# A minibinder against a GIY-YIG domain-containing protein

The target was a GIY-YIG domain-containing protein from Gammaproteobacteria: MFGEVGFSPWVNWESRTEVIGRKQPGVYFIARSKKEPEDFRVNNGSIIYIGETTNQTLGDRLRQFNTSAFNVKPGHSGGNTFRTTMSHDTDASMLWVSACPVEMGEVYTAAYIKYLERRLIWEYVCTYGCLPPCNTQ

The starting design was a 94-residue minibinder: MPGLSPEERQEFLRRFSAAIDAARARLEASEDPLEKVVYLLEFAAFLREASEPSLDAIEERIRERREQARREGKQDHADVEDVFERIVREEKAR

The predicted pose of the binder on its target:
Amino acid sequence: MFGEVGFSPWVNWESRTEVIGRKQPGVYFIARSKKEPEDFRVNNGSIIYIGETTNQTLGDRLRQFNTSAFNVKPGHSGGNTFRTTMSHDTDASMLWVSACPVEMGEVYTAAYIKYLERRLIWEYVCTYGCLPPCNTQ
Amino acid sequence: MPGLSPEERQEFLRRFSAAIDAARARLEASEDPLEKVVYLLEFAAFLREASEPSLDAIEERIRERREQARREGKQDHADVEDVFERIVREEKAR
């Protein structure tokens, strides 16, 4: 099943600074679940956001999501969507993150990251008939 | 490749090598990361039409091409073969 290549074990959001690859660029999933999500696949219906970063580290991007999701500060569109649509019944302990760090040289890193994120969103849409709840575009 | 004659196998390998060379040339000619995304999606679409024995043969050929690029000191060619190999592994995992 698609989505297992290079993704870390799920880490609870309250421990997100420990995610593997936090100092690298890459792609990430955010899931909403009462307990650790099973498997690292797009077919996991708990996924609420699929994101990427090419110019920042994964750690920096997750911090921006957190600030937008739980504090009233712009900076992360997925975090803003979470705040306005889900925050009333979801707290940080229900969020989980899995990250796919990518370093493939100066020429191909950004292209592969953008490819992978778009491919994963496409696979999600094929499975569920809609975007992840926090992916507004 | 199961069920292929020696001639059919050689023709498959020639066509595959030409397709990889064309994909690499497109990736190298483009300076825009989003154009590269389009070419990577085209490669993935090509792989979706392949059977699993073909995907194994493709992966092995990519590894050979990467090692050859490394022996020749062509790191940028080896990097693109790394990208292709990862996409093949993702398609095998579908």

The site centred on a target helix bearing A111, Y112 and Y115, bordered by the basic K114, R118 and R119. Target loops supplied M104, Y108 and the N-terminal residues M1, F2 and V5. The binder met this surface with helices 2 and 4.

All structures and outcomes here were computed, and none was checked by experiment. Each trial made one or more swaps in the reference, the best design up to that point, and was judged against it.

## Binder contacts along the target helix

Trial 1 made the swap P33L in helix 2, where the proline had rested against target K114. For binding to the target, P33L was predicted to be highly detrimental. The variant could not be placed reliably, but proline's compact, rigid ring may have helped shape this end of the helix.

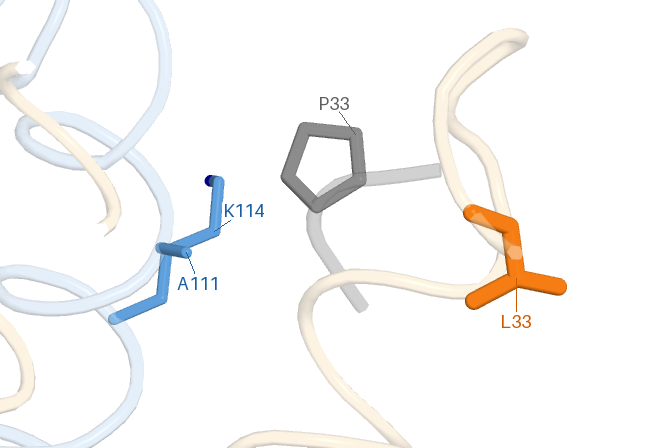
P33L laid onto the earlier design's pose near target A111 and K114, with the old side chain gray, the new one orange and target residues blue. These views use one predicted model apiece and draw its polar contacts as dashes; only those that persist from model to model count as bonds in the text.

Trial 2, E90K, reversed the charge of a glutamate that touched target F2 and V5 and hydrogen-bonded to Y112. Predicted affinity fell sharply relative to the reference, and no dependable complex emerged. Lysine cannot accept a hydrogen bond as glutamate does, and nearby target R119 may have repelled it.

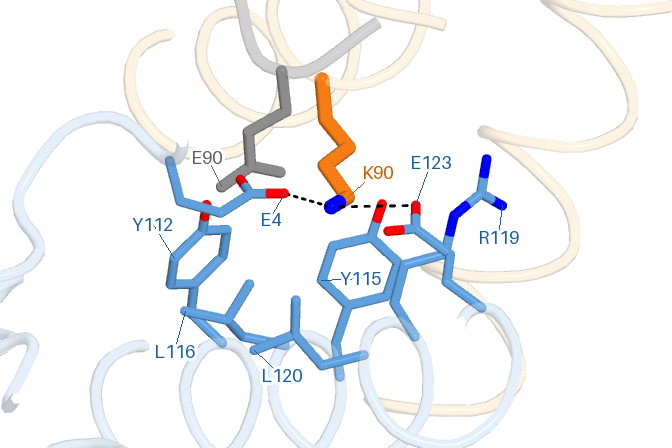
E90K with target residues including Y112, Y115 and R119.

Trial 3, I87V, shortened a side chain lying against target Y115. Modelling indicated that the result would be a large loss of binding. The new contacts were uncertain, though valine may have been too short to reach the aromatic ring.

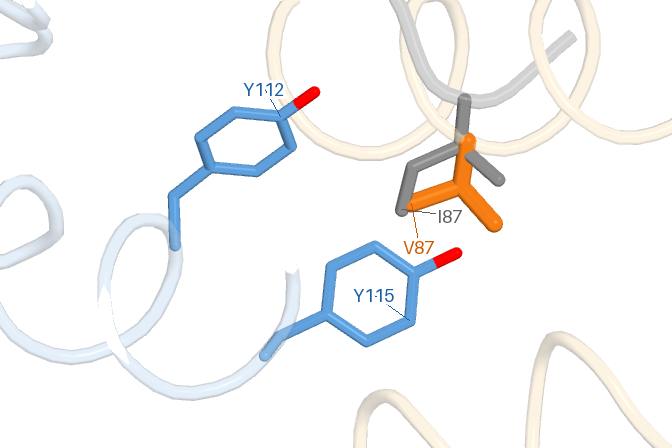
I87V beside target Y112 and Y115.

Trial 4, V37L, enlarged a valine nestled among target A111, K114 and Y115. This binder was expected to bind far less avidly than the reference, and its position on the target was unresolved. Leucine perhaps needed more room than those neighbours allowed.

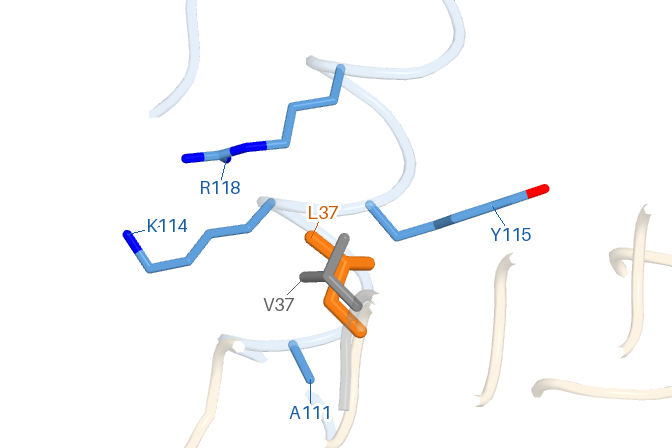
V37L laid onto the earlier design's pose, with target A111, K114, Y115 and R118.

Trial 5, V83F, put an aromatic ring where valine had met target M104 and Y108. The swap was predicted to reduce affinity greatly. No trustworthy arrangement was found, possibly because the ring held helix 4 away from the target.

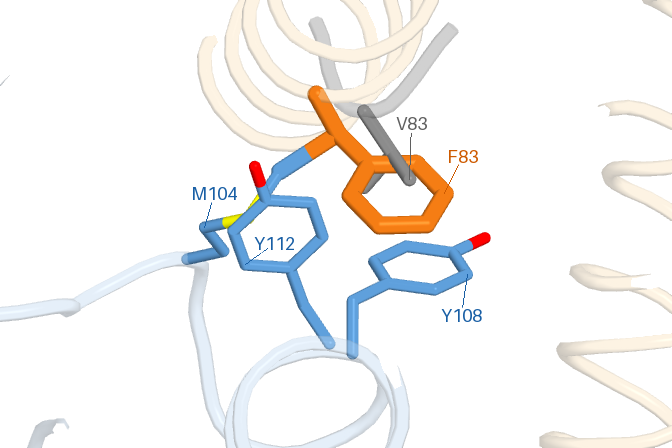
V83F among target M104, Y108 and Y112.

Trial 6, I87N, made the contact with target Y115 polar. In the calculation, this was strongly detrimental to binding and left the binding mode undefined. Together with I87V, it suggested that the position needed both the reach and the nonpolar surface of isoleucine.

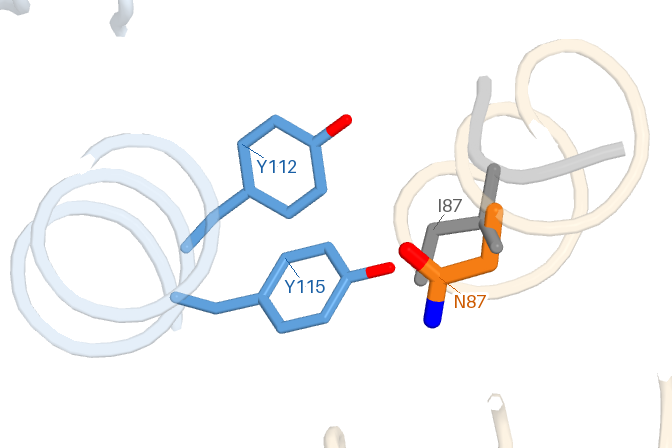
I87N beside target Y112 and Y115.

Trial 7 combined D76Y/R86K. Binder D76 had only grazed target Y108, while R86 lay against M104 and Y112 and hydrogen-bonded to the latter. Computed affinity dropped steeply, without a credible complex to inspect. Lysine may have been a poor substitute for arginine's flat guanidinium group, but the two swaps were not tested apart. The starting design remained the reference.

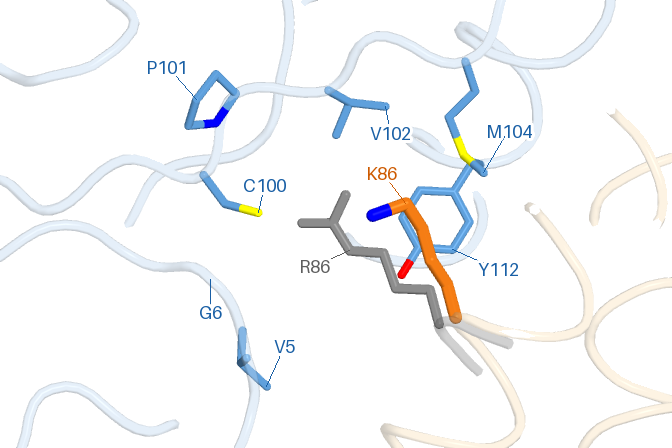
R86K with target residues including V5, M104 and Y112.

## The basic rim and the target's N-terminus

Trial 8, L34D, replaced a leucine that made only glancing contact with target K114 and R118. The predicted result was a large improvement in binding, and the variant became the reference. D34 formed salt bridges with both basic residues, and binder V37 gained contact with R118. A carboxylate probably suited this positively charged rim much better than a hydrocarbon side chain had.

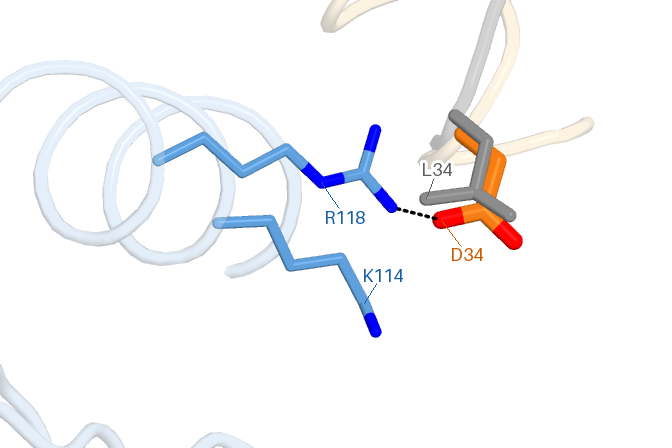
L34D with target K114 and R118.

Trial 9 introduced K36V/A93M. In the reference, binder K36 lay along target Y108 and A111, and A93 shared a backbone hydrogen bond with target F2. The variant was expected to bind much less avidly, and could not be positioned with confidence. Losing lysine's long reach or crowding the target's N-terminus could each have contributed.

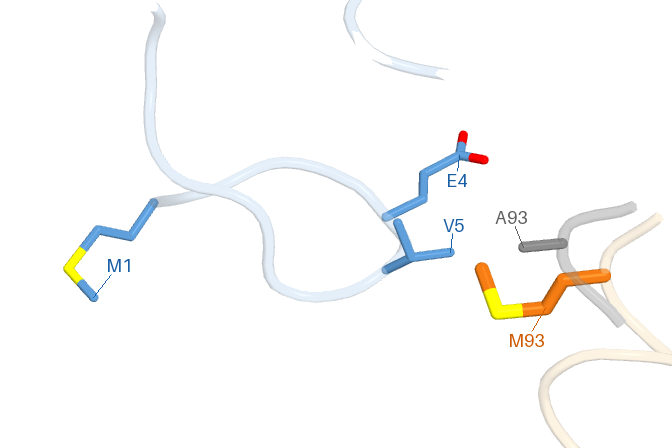
A93M near target M1, E4 and V5.

Trial 10, V83A/A93R, changed the valine touching target M104 and Y108 and the alanine whose backbone bonded to F2. The pair was predicted to reduce affinity severely. A83 kept M104 but lost Y108, while R93 exchanged the backbone bond for contact with target M1 and a salt bridge to E4. Elsewhere, binder D79 reached M104 and E90 lost its packing against Y112. The new salt bridge apparently could not offset the losses, although neither swap could be blamed alone.

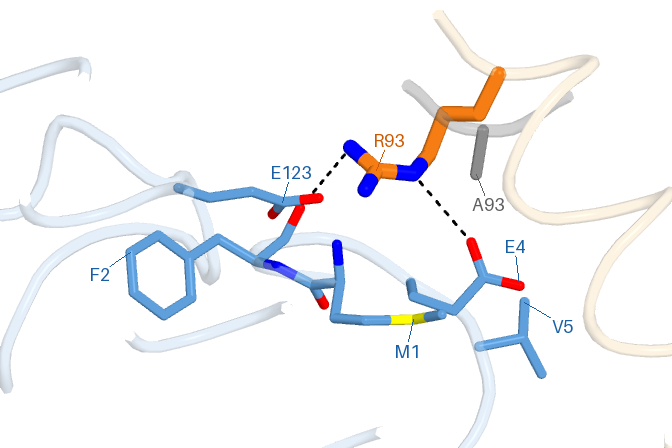
A93R with target residues including M1, F2 and E4.

## The helix 2 face opposite A111 and Y115

Trial 11, V37I, added a carbon to the valine that now touched target A111, K114, Y115 and R118. For binding, the swap was computed to be detrimental. I37 lost A111, binder P33 parted from target A110 and K114, and the bridge from D34 to K114 disappeared, although binder R89 gained contact with target V5. As with leucine, extra bulk seemed to prevent this end of helix 2 from seating closely.

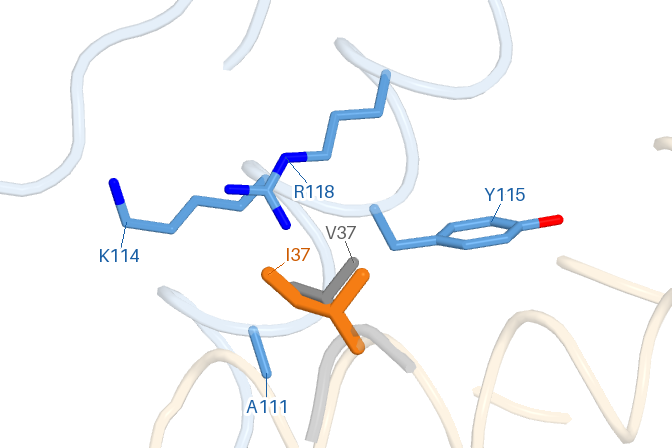
V37I among target A111, K114, Y115 and R118.

Trial 12 made the swaps L40I/V80M. Binder L40 had contacted target A111 and Y115, and V80 had contacted Y108. Modelled affinity fell far below that of the reference. Both new side chains kept those partners. Binder D76 reached target V107 and R86 hydrogen-bonded to the backbone of V5, while E90 lost its packing against Y112. These changes did not readily explain so large a drop.

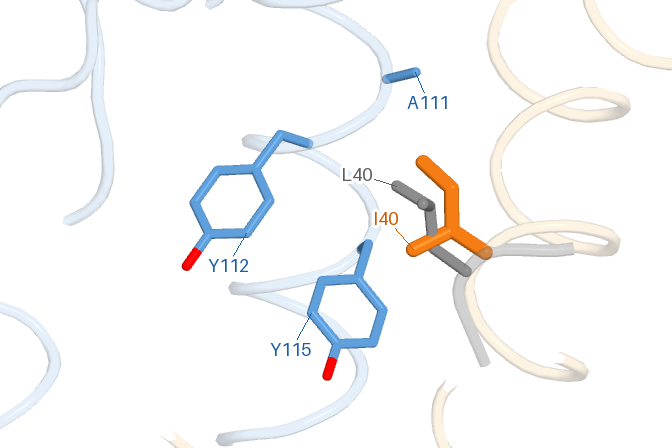
L40I with target A111, Y112 and Y115.

Trial 13, A25E/V37I, paired a swap in helix 1, at a position without persistent target contact, with the earlier change to the valine facing A111, K114, Y115 and R118. The expected result was a large loss of binding. E25 found no stable partner, and binder D79 gained target M104. The losses seen with V37I alone recurred at positions 33, 34 and 37, again suggesting crowding, but the contacts did not show why the penalty was greater. The L34D design remained the reference.

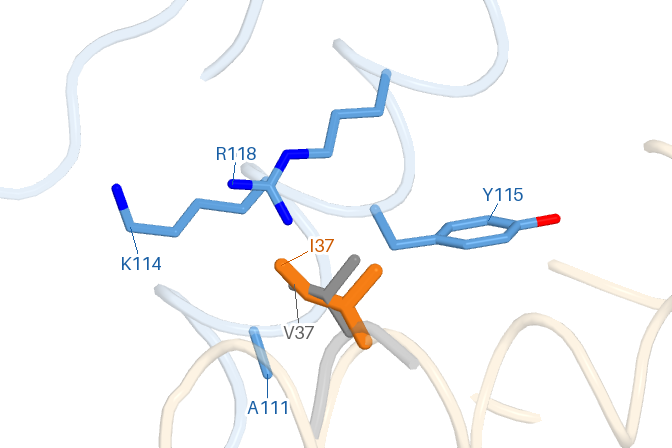
V37I in trial 13, with target A111, K114, Y115 and R118.

## From the Y108 loop to Y115

Trial 14, V80A, trimmed a valine that leaned on target Y108. The binder with V80A was predicted to bind more avidly than the reference, and the swap was carried forward. A80 still touched Y108, while binder D79 gained contact with target M104 and R89 with V5. The smaller side chain may have let helix 4 settle closer.

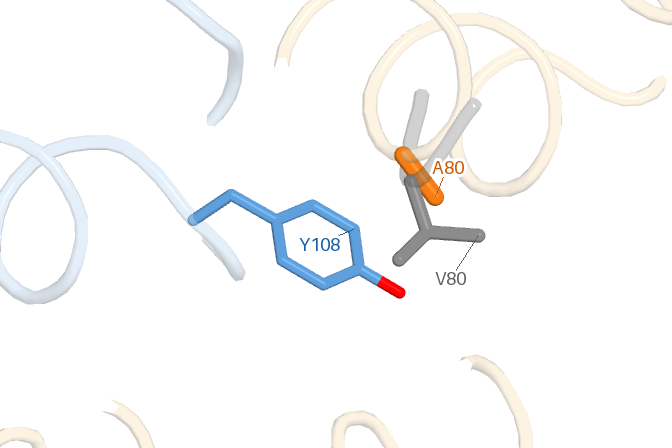
V80A beside target Y108.

Trial 15 introduced E52Q/D79L. Binder E52, in helix 3, had no lasting contact with the target, whereas D79 lay against M104 and Y108. The pair was predicted to enhance affinity, and both swaps entered the reference. Q52 remained unengaged and L79 kept both partners. Binder K36 gained a hydrogen bond to the backbone of target V107, and A93 made a backbone bond with F2. Leucine plausibly suited the methionine and aromatic ring better than a carboxylate did, but its effect was not isolated from that of E52Q.

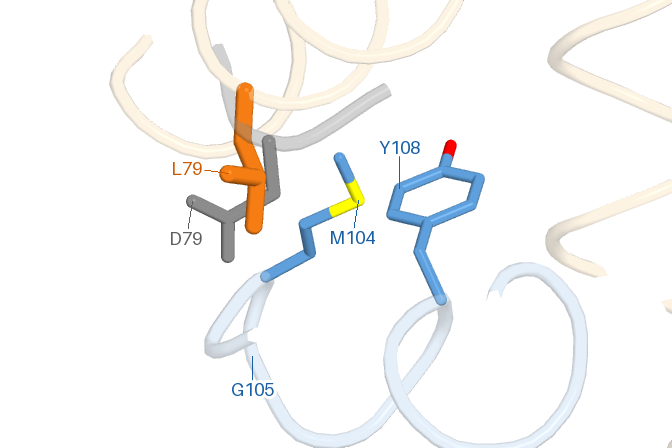
D79L with target M104, G105 and Y108.

Trial 16, L40A, shortened a leucine spanning target A111, Y112 and Y115. It was predicted to be highly detrimental to binding and was not kept. No reliable complex was obtained, and alanine probably left a gap in the middle of the interface.

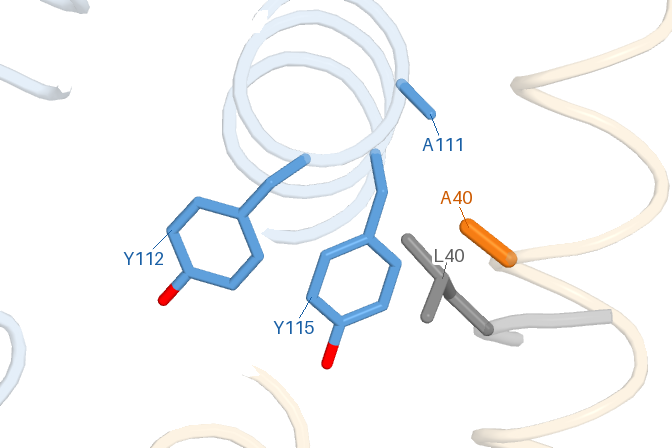
L40A with target A111, Y112 and Y115.

## The interface as a whole

The best design carried L34D/E52Q/D79L/V80A and was predicted to bind far better than the start: MPGLSPEERQEFLRRFSAAIDAARARLEASEDPDEKVVYLLEFAAFLREASQPSLDAIEERIRERREQARREGKQDHALAEDVFERIVREEKAR

Its interface was modelled with confidence. Binder D34 retained its salt bridge to target R118, though not the one to K114, and L27 in helix 1 also touched Y108.

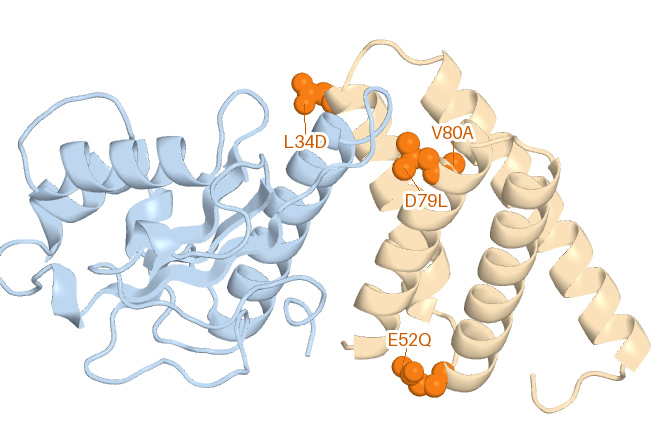
The whole final complex, with the target pale blue, the binder pale orange and side chains that differ from the start as orange spheres.

The predictions favored a closely fitted nonpolar core against target A111, Y112 and Y115, with valine at binder position 37, leucine at 40 and isoleucine at 87. Against target M104 and Y108, they favored a small residue at 80 and valine at 83, with leucine at 79 supported only as part of a pair. Around that core, they favored proline at 33, an acid at 34 facing the target's basic rim, and glutamate at 90 to hydrogen-bond with Y112. The case for keeping binder K36, R86 and A93 rested on paired swaps and was less certain.

The changes to avoid, by these predictions, were added bulk at 37 or 83, shorter side chains at 40 or 87, a polar group at 87 and a positive charge at 90.